# Designing a nanobody against a Gemmatimonadota PBP domain

The site on this PBP domain-containing protein, from an unclassified Gemmatimonadota bacterium, is made mostly of loops. It mixes basic side chains, exposed backbone and small hydrophobic patches, so a binder must cover nonpolar surface while replacing the hydrogen bonds that water provides. All structures and binding changes here are predicted, not measured.

Target: MLRRIRWALLTLALLPAAAGAQEVSYTLVVHTSNPVKSLTRDQVSRIFLRKATLWGNSKPVLPVDQAPDAAVRRTFTKRIHQRTIASVQTWWQQQTFAGIGVAPPERGSDVGVLDYVRKYPGAIGYVRAGVALGAGVKAIDVTP

Starting nanobody: EVQLVESGGGLVQAGGSLRLSCVASGIKVYKKVMAWYRQPPGNERDWVATIARRNGNYADSVKGRFTVSRDNAKNTLYLQMNSLEPEDTATYYCWDPNQSIWGQGTLVTVSS

Computed backbone of the complex, before any changes:
Amino acid sequence: MLRRIRWALLTLALLPAAAGAQEVSYTLVVHTSNPVKSLTRDQVSRIFLRKATLWGNSKPVLPVDQAPDAAVRRTFTKRIHQRTIASVQTWWQQQTFAGIGVAPPERGSDVGVLDYVRKYPGAIGYVRAGVALGAGVKAIDVTP
Amino acid sequence: EVQLVESGGGLVQAGGSLRLSCVASGIKVYKKVMAWYRQPPGNERDWVATIARRNGNYADSVKGRFTVSRDNAKNTLYLQMNSLEPEDTATYYCWDPNQSIWGQGTLVTVSS
């Protein structure tokens, strides 16, 4: 019978447990005067692709995106639209050429998005999770 | 290039009426959502009215007094304003939610 005492190995399967490419999570934000509390993923996608253009109170929806080079934009686009940023940009080029519409305005920072949402009661944007929102802005839930 | 040009503003006495026009170029106004906003002196822009298909929707402060409409042949959006009050004094803008641009607007002043 073989003796099974194994001297240890130090091989390190010390994989860094969690650090992988850190996926930047997001919080969806609206103006505090907006009565909405939650949206489904599909509703959010339709809003940002300008396929749904009115809130339930008939005020126009004013979406604002993060800049294409923001990690939060990559996470948002993948989770909400289930597409790459490049694919969405190509779709917008087609919409603009056809005279249907243009992509939402972009802001280069969380602060820029929060300022936009504060200024326009019909606005909807997203920021990195954990960012302080300040007065005039509230988070809303995204459901599957 | 998309442009929205508002006109028809002016000075009017309380109780009077005005019709504002918004001529669009570079887009078509028919079959789209279009809106009117106003900016009172020293204040933020407020939503006034939205037109979608054949239906208008209005802010409570103007409901029953204002009517939004459009003329597809002239590519023009209208705001008919009746029973004007001094609180209606503002610069009025038309808005296409899909284009994210503002014109210079047209000033409406309602005197007592």

Numbering is sequential along each chain and follows no antibody scheme. At the start, the binder's framework, CDR1 and CDR2 lie along the target's Leu54 to Pro60, while CDR3 reaches the target's Arg50, Pro60, Leu62 and Val102.

## W95Y

The binder's Trp95, in CDR3, rests against the target's Pro60 and Leu62. Introducing W95Y greatly improves predicted binding, and this variant becomes the current lead.

Tyrosine keeps both contacts. The binder's Trp102 now reaches the target's Leu62 and Tyr120, while its Lys32 loses a hydrogen bond and its Trp47 leaves Pro60. The smaller ring may let the surrounding surfaces settle together better.

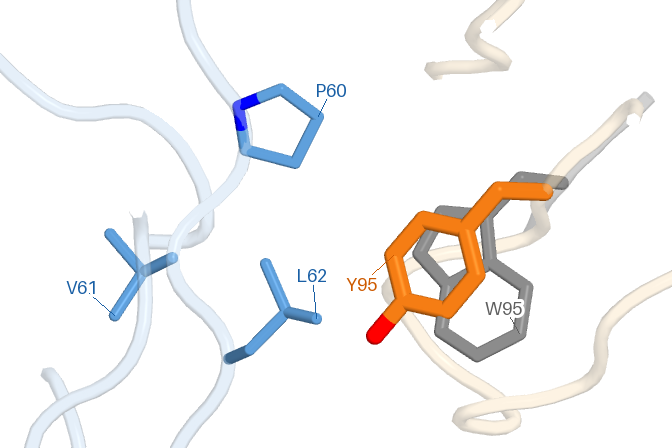
W95Y beside the target's Pro60 and Leu62, with the old side chain gray, the new one orange and target residues blue. Throughout, dashed lines are the polar contacts of just the one model drawn; a bond that most other predictions lack is treated as absent in the text.

## N98V

The backbone of the binder's Asn98, in CDR3, hydrogen-bonds to the target's Arg50 and to the backbone of its Val102. For N98V, predicted binding moves sharply downward.

The Arg50 bond survives, but the Val102 bond disappears, as does the binder's Trp102 contact with Leu62. A β-branched residue may disfavor the backbone shape that asparagine allows.

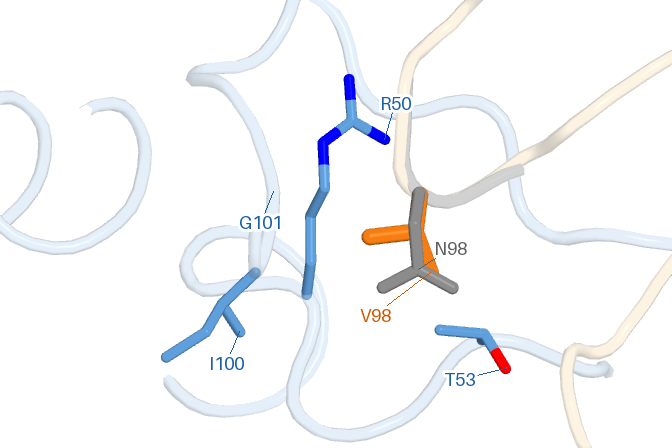
N98V near the target's Arg50, Thr53, Ile100 and Gly101.

## V33I

The binder's Val33, in CDR1, touches the target's Leu54. V33I gives roughly the same predicted affinity as the current lead, so valine stays.

Isoleucine makes the same contact, suggesting room for an extra carbon but no reward for it.

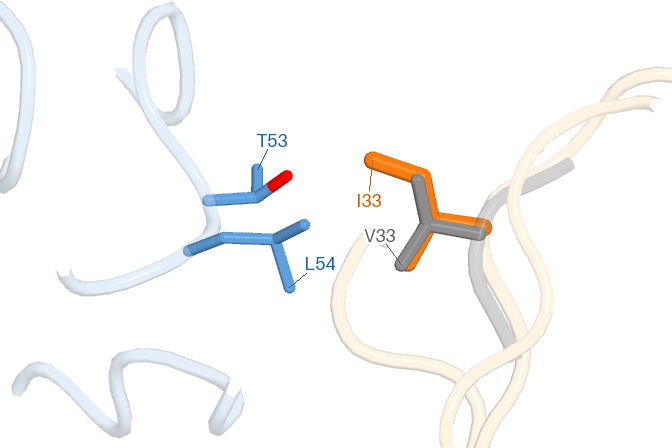
V33I beside the target's Thr53 and Leu54.

## S100I

The binder's Ser100, in CDR3, hydrogen-bonds to the target's Arg50 and touches its Pro105. With the current lead as the baseline, S100I lowers predicted affinity substantially.

Isoleucine contacts the target's Arg50, Val102, Pro104 and Pro105 but cannot replace the hydroxyl's bond. The binder's Asn98 also loses its bond to Arg50, and its Trp102 leaves Leu62. Added nonpolar contact apparently does not repay leaving the arginine with fewer partners.

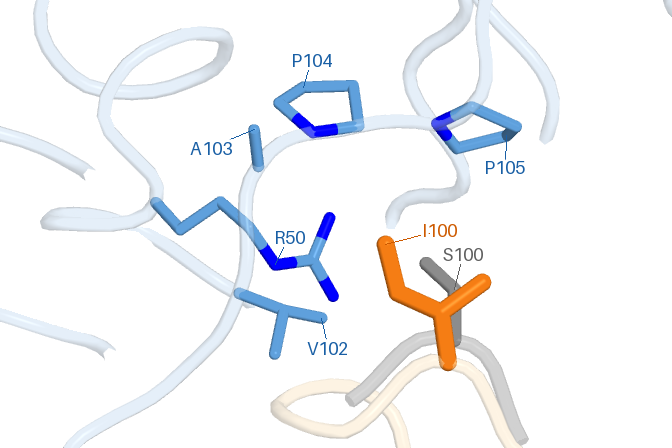
S100I among the target's Arg50 and Val102 to Pro105.

## P97K

The binder's Pro97, in CDR3, touches the target's Pro60 and hydrogen-bonds through its backbone to Arg50. With P97K, the binder is predicted to rank far below the current lead.

The variant has no reliable modelled placement, so its contacts are unknown. Losing proline's rigidity and adding positive charge near a basic surface are both plausible costs.

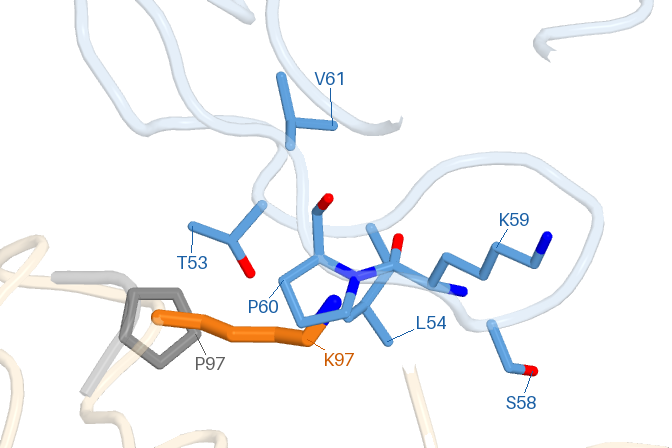
P97K laid onto the earlier design's pose, near the target's Thr53, Leu54 and Ser58 to Val61.

## Q99R

The binder's Gln99, in CDR3, only grazes the target's Arg50 and Gly99 to Val102. Q99R markedly improves predicted binding and joins W95Y in the current lead.

Arginine hydrogen-bonds to the backbone of the target's Gly99 and lies against Gly101 and Val102, although the binder's Pro97 slips off Pro60. Glycines leave backbone exposed, which probably suits a long side chain with a donor at its tip.

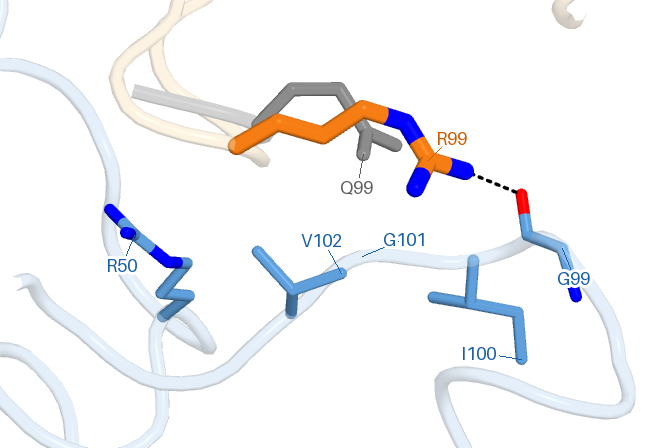
Q99R beside the target's Arg50 and Gly99 to Val102.

## N98R

The binder's Asn98 still makes backbone hydrogen bonds to the target's Arg50 and Val102. With N98R, the predicted direction of binding is downward, and asparagine stays.

Arginine preserves both bonds, adds one to the backbone of Arg50 and touches the target's Thr53, while the binder's Pro97 regains Pro60. These contacts do not explain the decline, though a positive charge beside Arg50 could contribute.

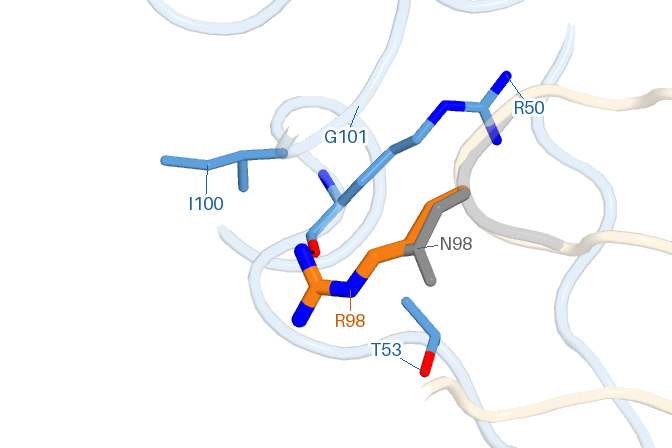
N98R near the target's Arg50, Thr53, Ile100 and Gly101.

## R99G

The binder's Arg99 bonds to the target's Gly99 backbone and covers Gly101 and Val102. R99G brings a large loss of predicted affinity.

Glycine scarcely reaches the target's Arg50 and Val102. The binder's Lys32 recovers a bond to the target's Ile100 backbone, and its Pro97 returns to Pro60, but these apparently cannot replace the missing side chain. Glycine may also loosen CDR3.

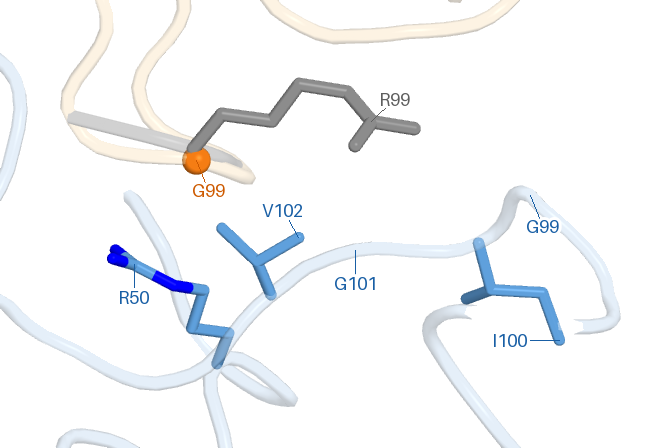
R99G beside the target's Arg50 and Gly99 to Val102.

## P97I

In the current lead, the binder's Pro97 contributes a backbone hydrogen bond to the target's Arg50. Against that baseline, P97I lowers predicted affinity.

Isoleucine keeps the bond and touches the target's Thr53 and Pro60, and the binder's Lys32 bonds to the target's Gly99 backbone. However, the binder's Val33 loses Leu54, and its Ala35 and Tyr95 lose Pro60. The bulkier residue seems to gain contacts at its neighbors' expense.

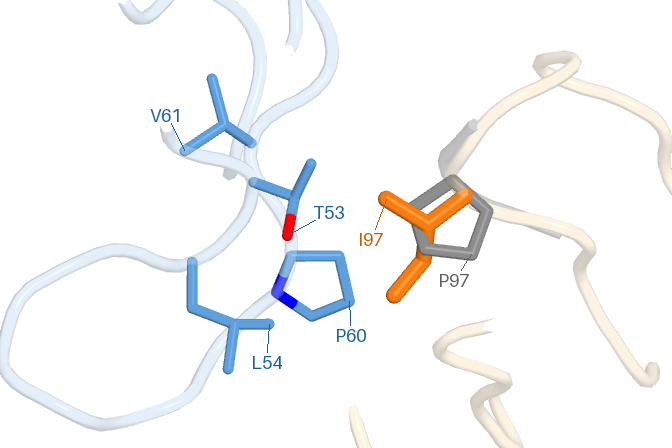
P97I among the target's Thr53, Leu54, Pro60 and Val61.

## R99Y

The binder's Arg99 lies along the target's Gly101 and Val102, bonded to the Gly99 backbone. With R99Y, the binder is predicted to rank about level with the current lead, which keeps arginine.

Tyrosine reproduces these interactions and also touches the target's Ile100. Positive charge therefore seems unnecessary here: what arginine and tyrosine share is long reach, a flat group and a hydrogen-bond donor.

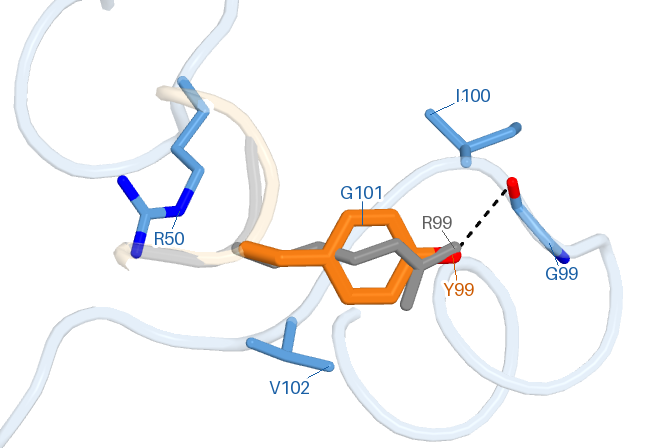
R99Y beside the target's Arg50 and Gly99 to Val102.

## T50M

The binder's Thr50, in CDR2, touches the target's Leu54 and hydrogen-bonds to the backbone of Ser58. Introducing T50M severely impairs predicted binding.

The modelled complex is too uncertain to read contacts from. Methionine is longer and lacks a hydroxyl, so crowding or loss of the hydrogen bond could be responsible.

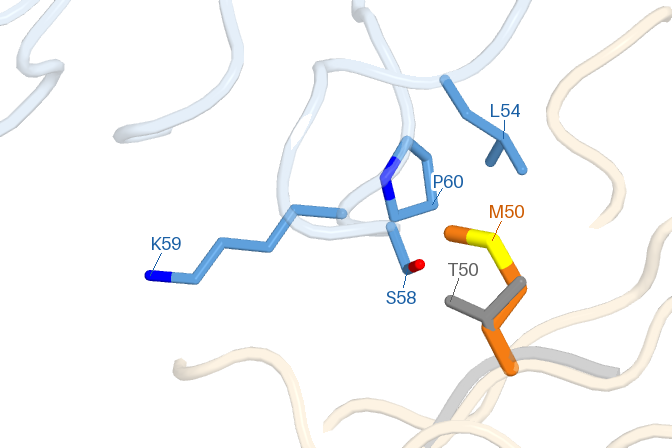
T50M laid onto the earlier design's pose, near the target's Leu54, Ser58, Lys59 and Pro60.

## P97D

The binder's Pro97 offers its backbone to the target's Arg50. For P97D, predicted binding turns steeply downward.

No dependable binding geometry emerges, even though aspartate might seem to complement the arginine. With both charges faring badly and isoleucine less so, this position probably prefers a compact, nonpolar residue that restrains the loop.

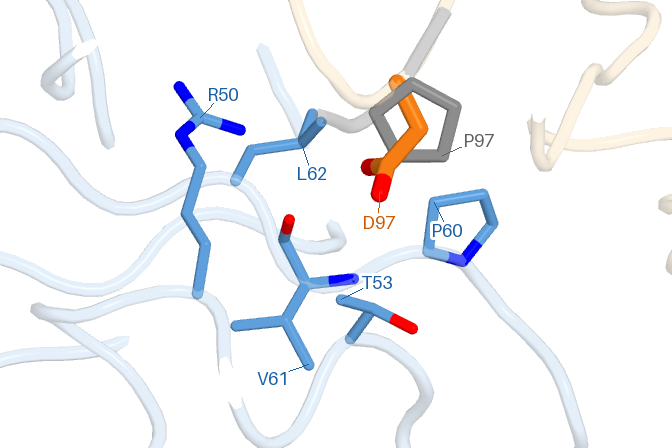
P97D near the target's Arg50, Thr53 and Pro60 to Leu62.

## S100A

The binder's Ser100 bonds to the target's Arg50 and sits against Pro105. S100A produces a large predicted affinity loss.

Alanine only brushes Arg50, and the binder's Arg99 loses contact with the target's Gly101. Since both a small and a large nonpolar replacement fare poorly, the hydroxyl is probably what matters.

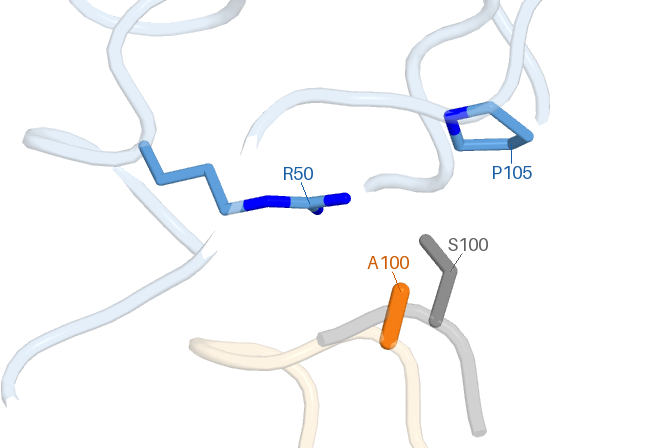
S100A beside the target's Arg50 and Pro105.

## Y95N

The binder's Tyr95 covers the target's Pro60 and Leu62. Relative to the current lead, Y95N greatly lowers predicted affinity.

Asparagine hardly reaches Leu62. The binder's Val33 and Thr50 leave Leu54, its Tyr37 leaves Pro60, and its Arg45 approaches the target's like-charged Lys119. New contacts from the binder's Pro97 to Pro60 and Asn98 to Thr53 do not compensate. The ring probably helps seat the whole binding face.

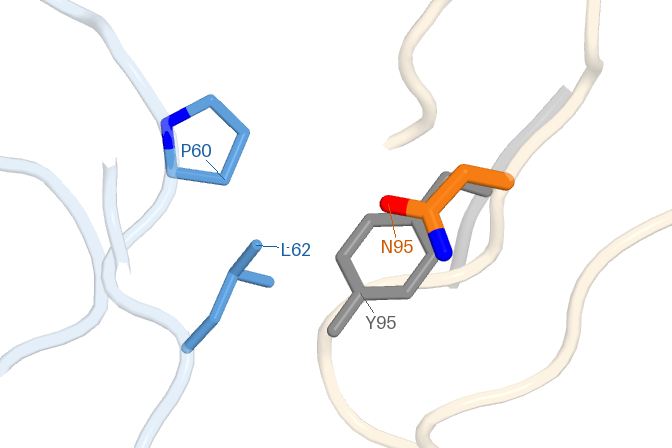
Y95N beside the target's Pro60 and Leu62.

## Y95W

This edit restores the starting tryptophan where the binder's Tyr95 meets the target's Pro60 and Leu62, now with Arg99 present. With Y95W, the binder is predicted to rank far below the current lead.

The variant cannot be placed with confidence. The result agrees with the earlier preference for tyrosine and suggests that Arg99 cannot make up for the larger ring.

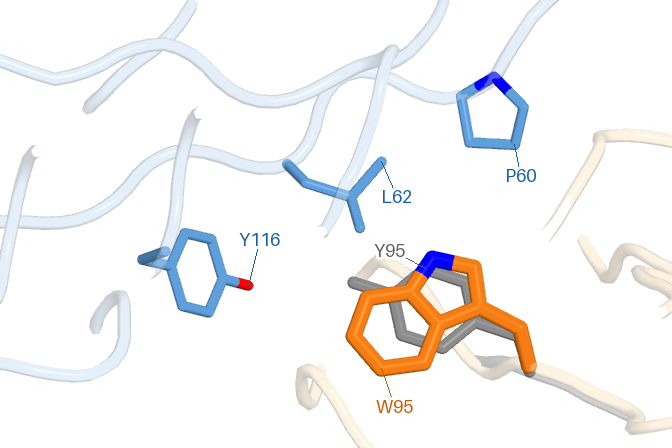
Y95W near the target's Pro60, Leu62 and Tyr116.

## What this target wants from a binder

The best design carries W95Y/Q99R. It has a confidently modelled interface and is predicted to bind far better than the start.

Final nanobody: EVQLVESGGGLVQAGGSLRLSCVASGIKVYKKVMAWYRQPPGNERDWVATIARRNGNYADSVKGRFTVSRDNAKNTLYLQMNSLEPEDTATYYCYDPNRSIWGQGTLVTVSS

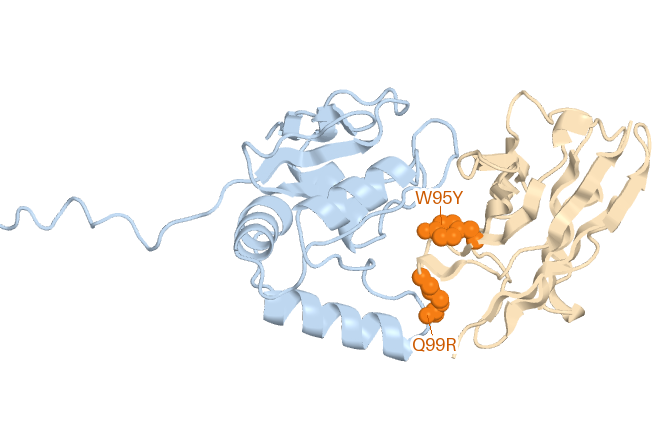
The final complex, with the target pale blue, the binder pale orange and the side chains that differ from the start as orange spheres.

The predictions favor an interface centered on CDR3. Binder position 95 prefers tyrosine over the target's Pro60 and Leu62, with tryptophan apparently too large and asparagine too small or polar. Position 99 prefers a long donor, arginine or tyrosine, that reaches the target's Gly99 backbone and covers Gly101 and Val102. The target's Arg50 is best served by the backbones of the binder's Pro97 and Asn98 and the hydroxyl of Ser100.

Outside CDR3, the predictions favor keeping the binder's Thr50 against the target's Leu54 and Ser58, while position 33 accepts valine or isoleucine. The binder's Ala35, Tyr37, Trp47, Asn57 and Trp102 also make contacts but remain untested.

The predictions argue against charge or extra bulk at binder position 97, valine or arginine at 98, glycine at 99, nonpolar residues at 100 and methionine at 50. Extra contacts alone are a poor guide, since S100I, N98R and P97I each touch more of the target at the edited position yet are predicted to bind less well.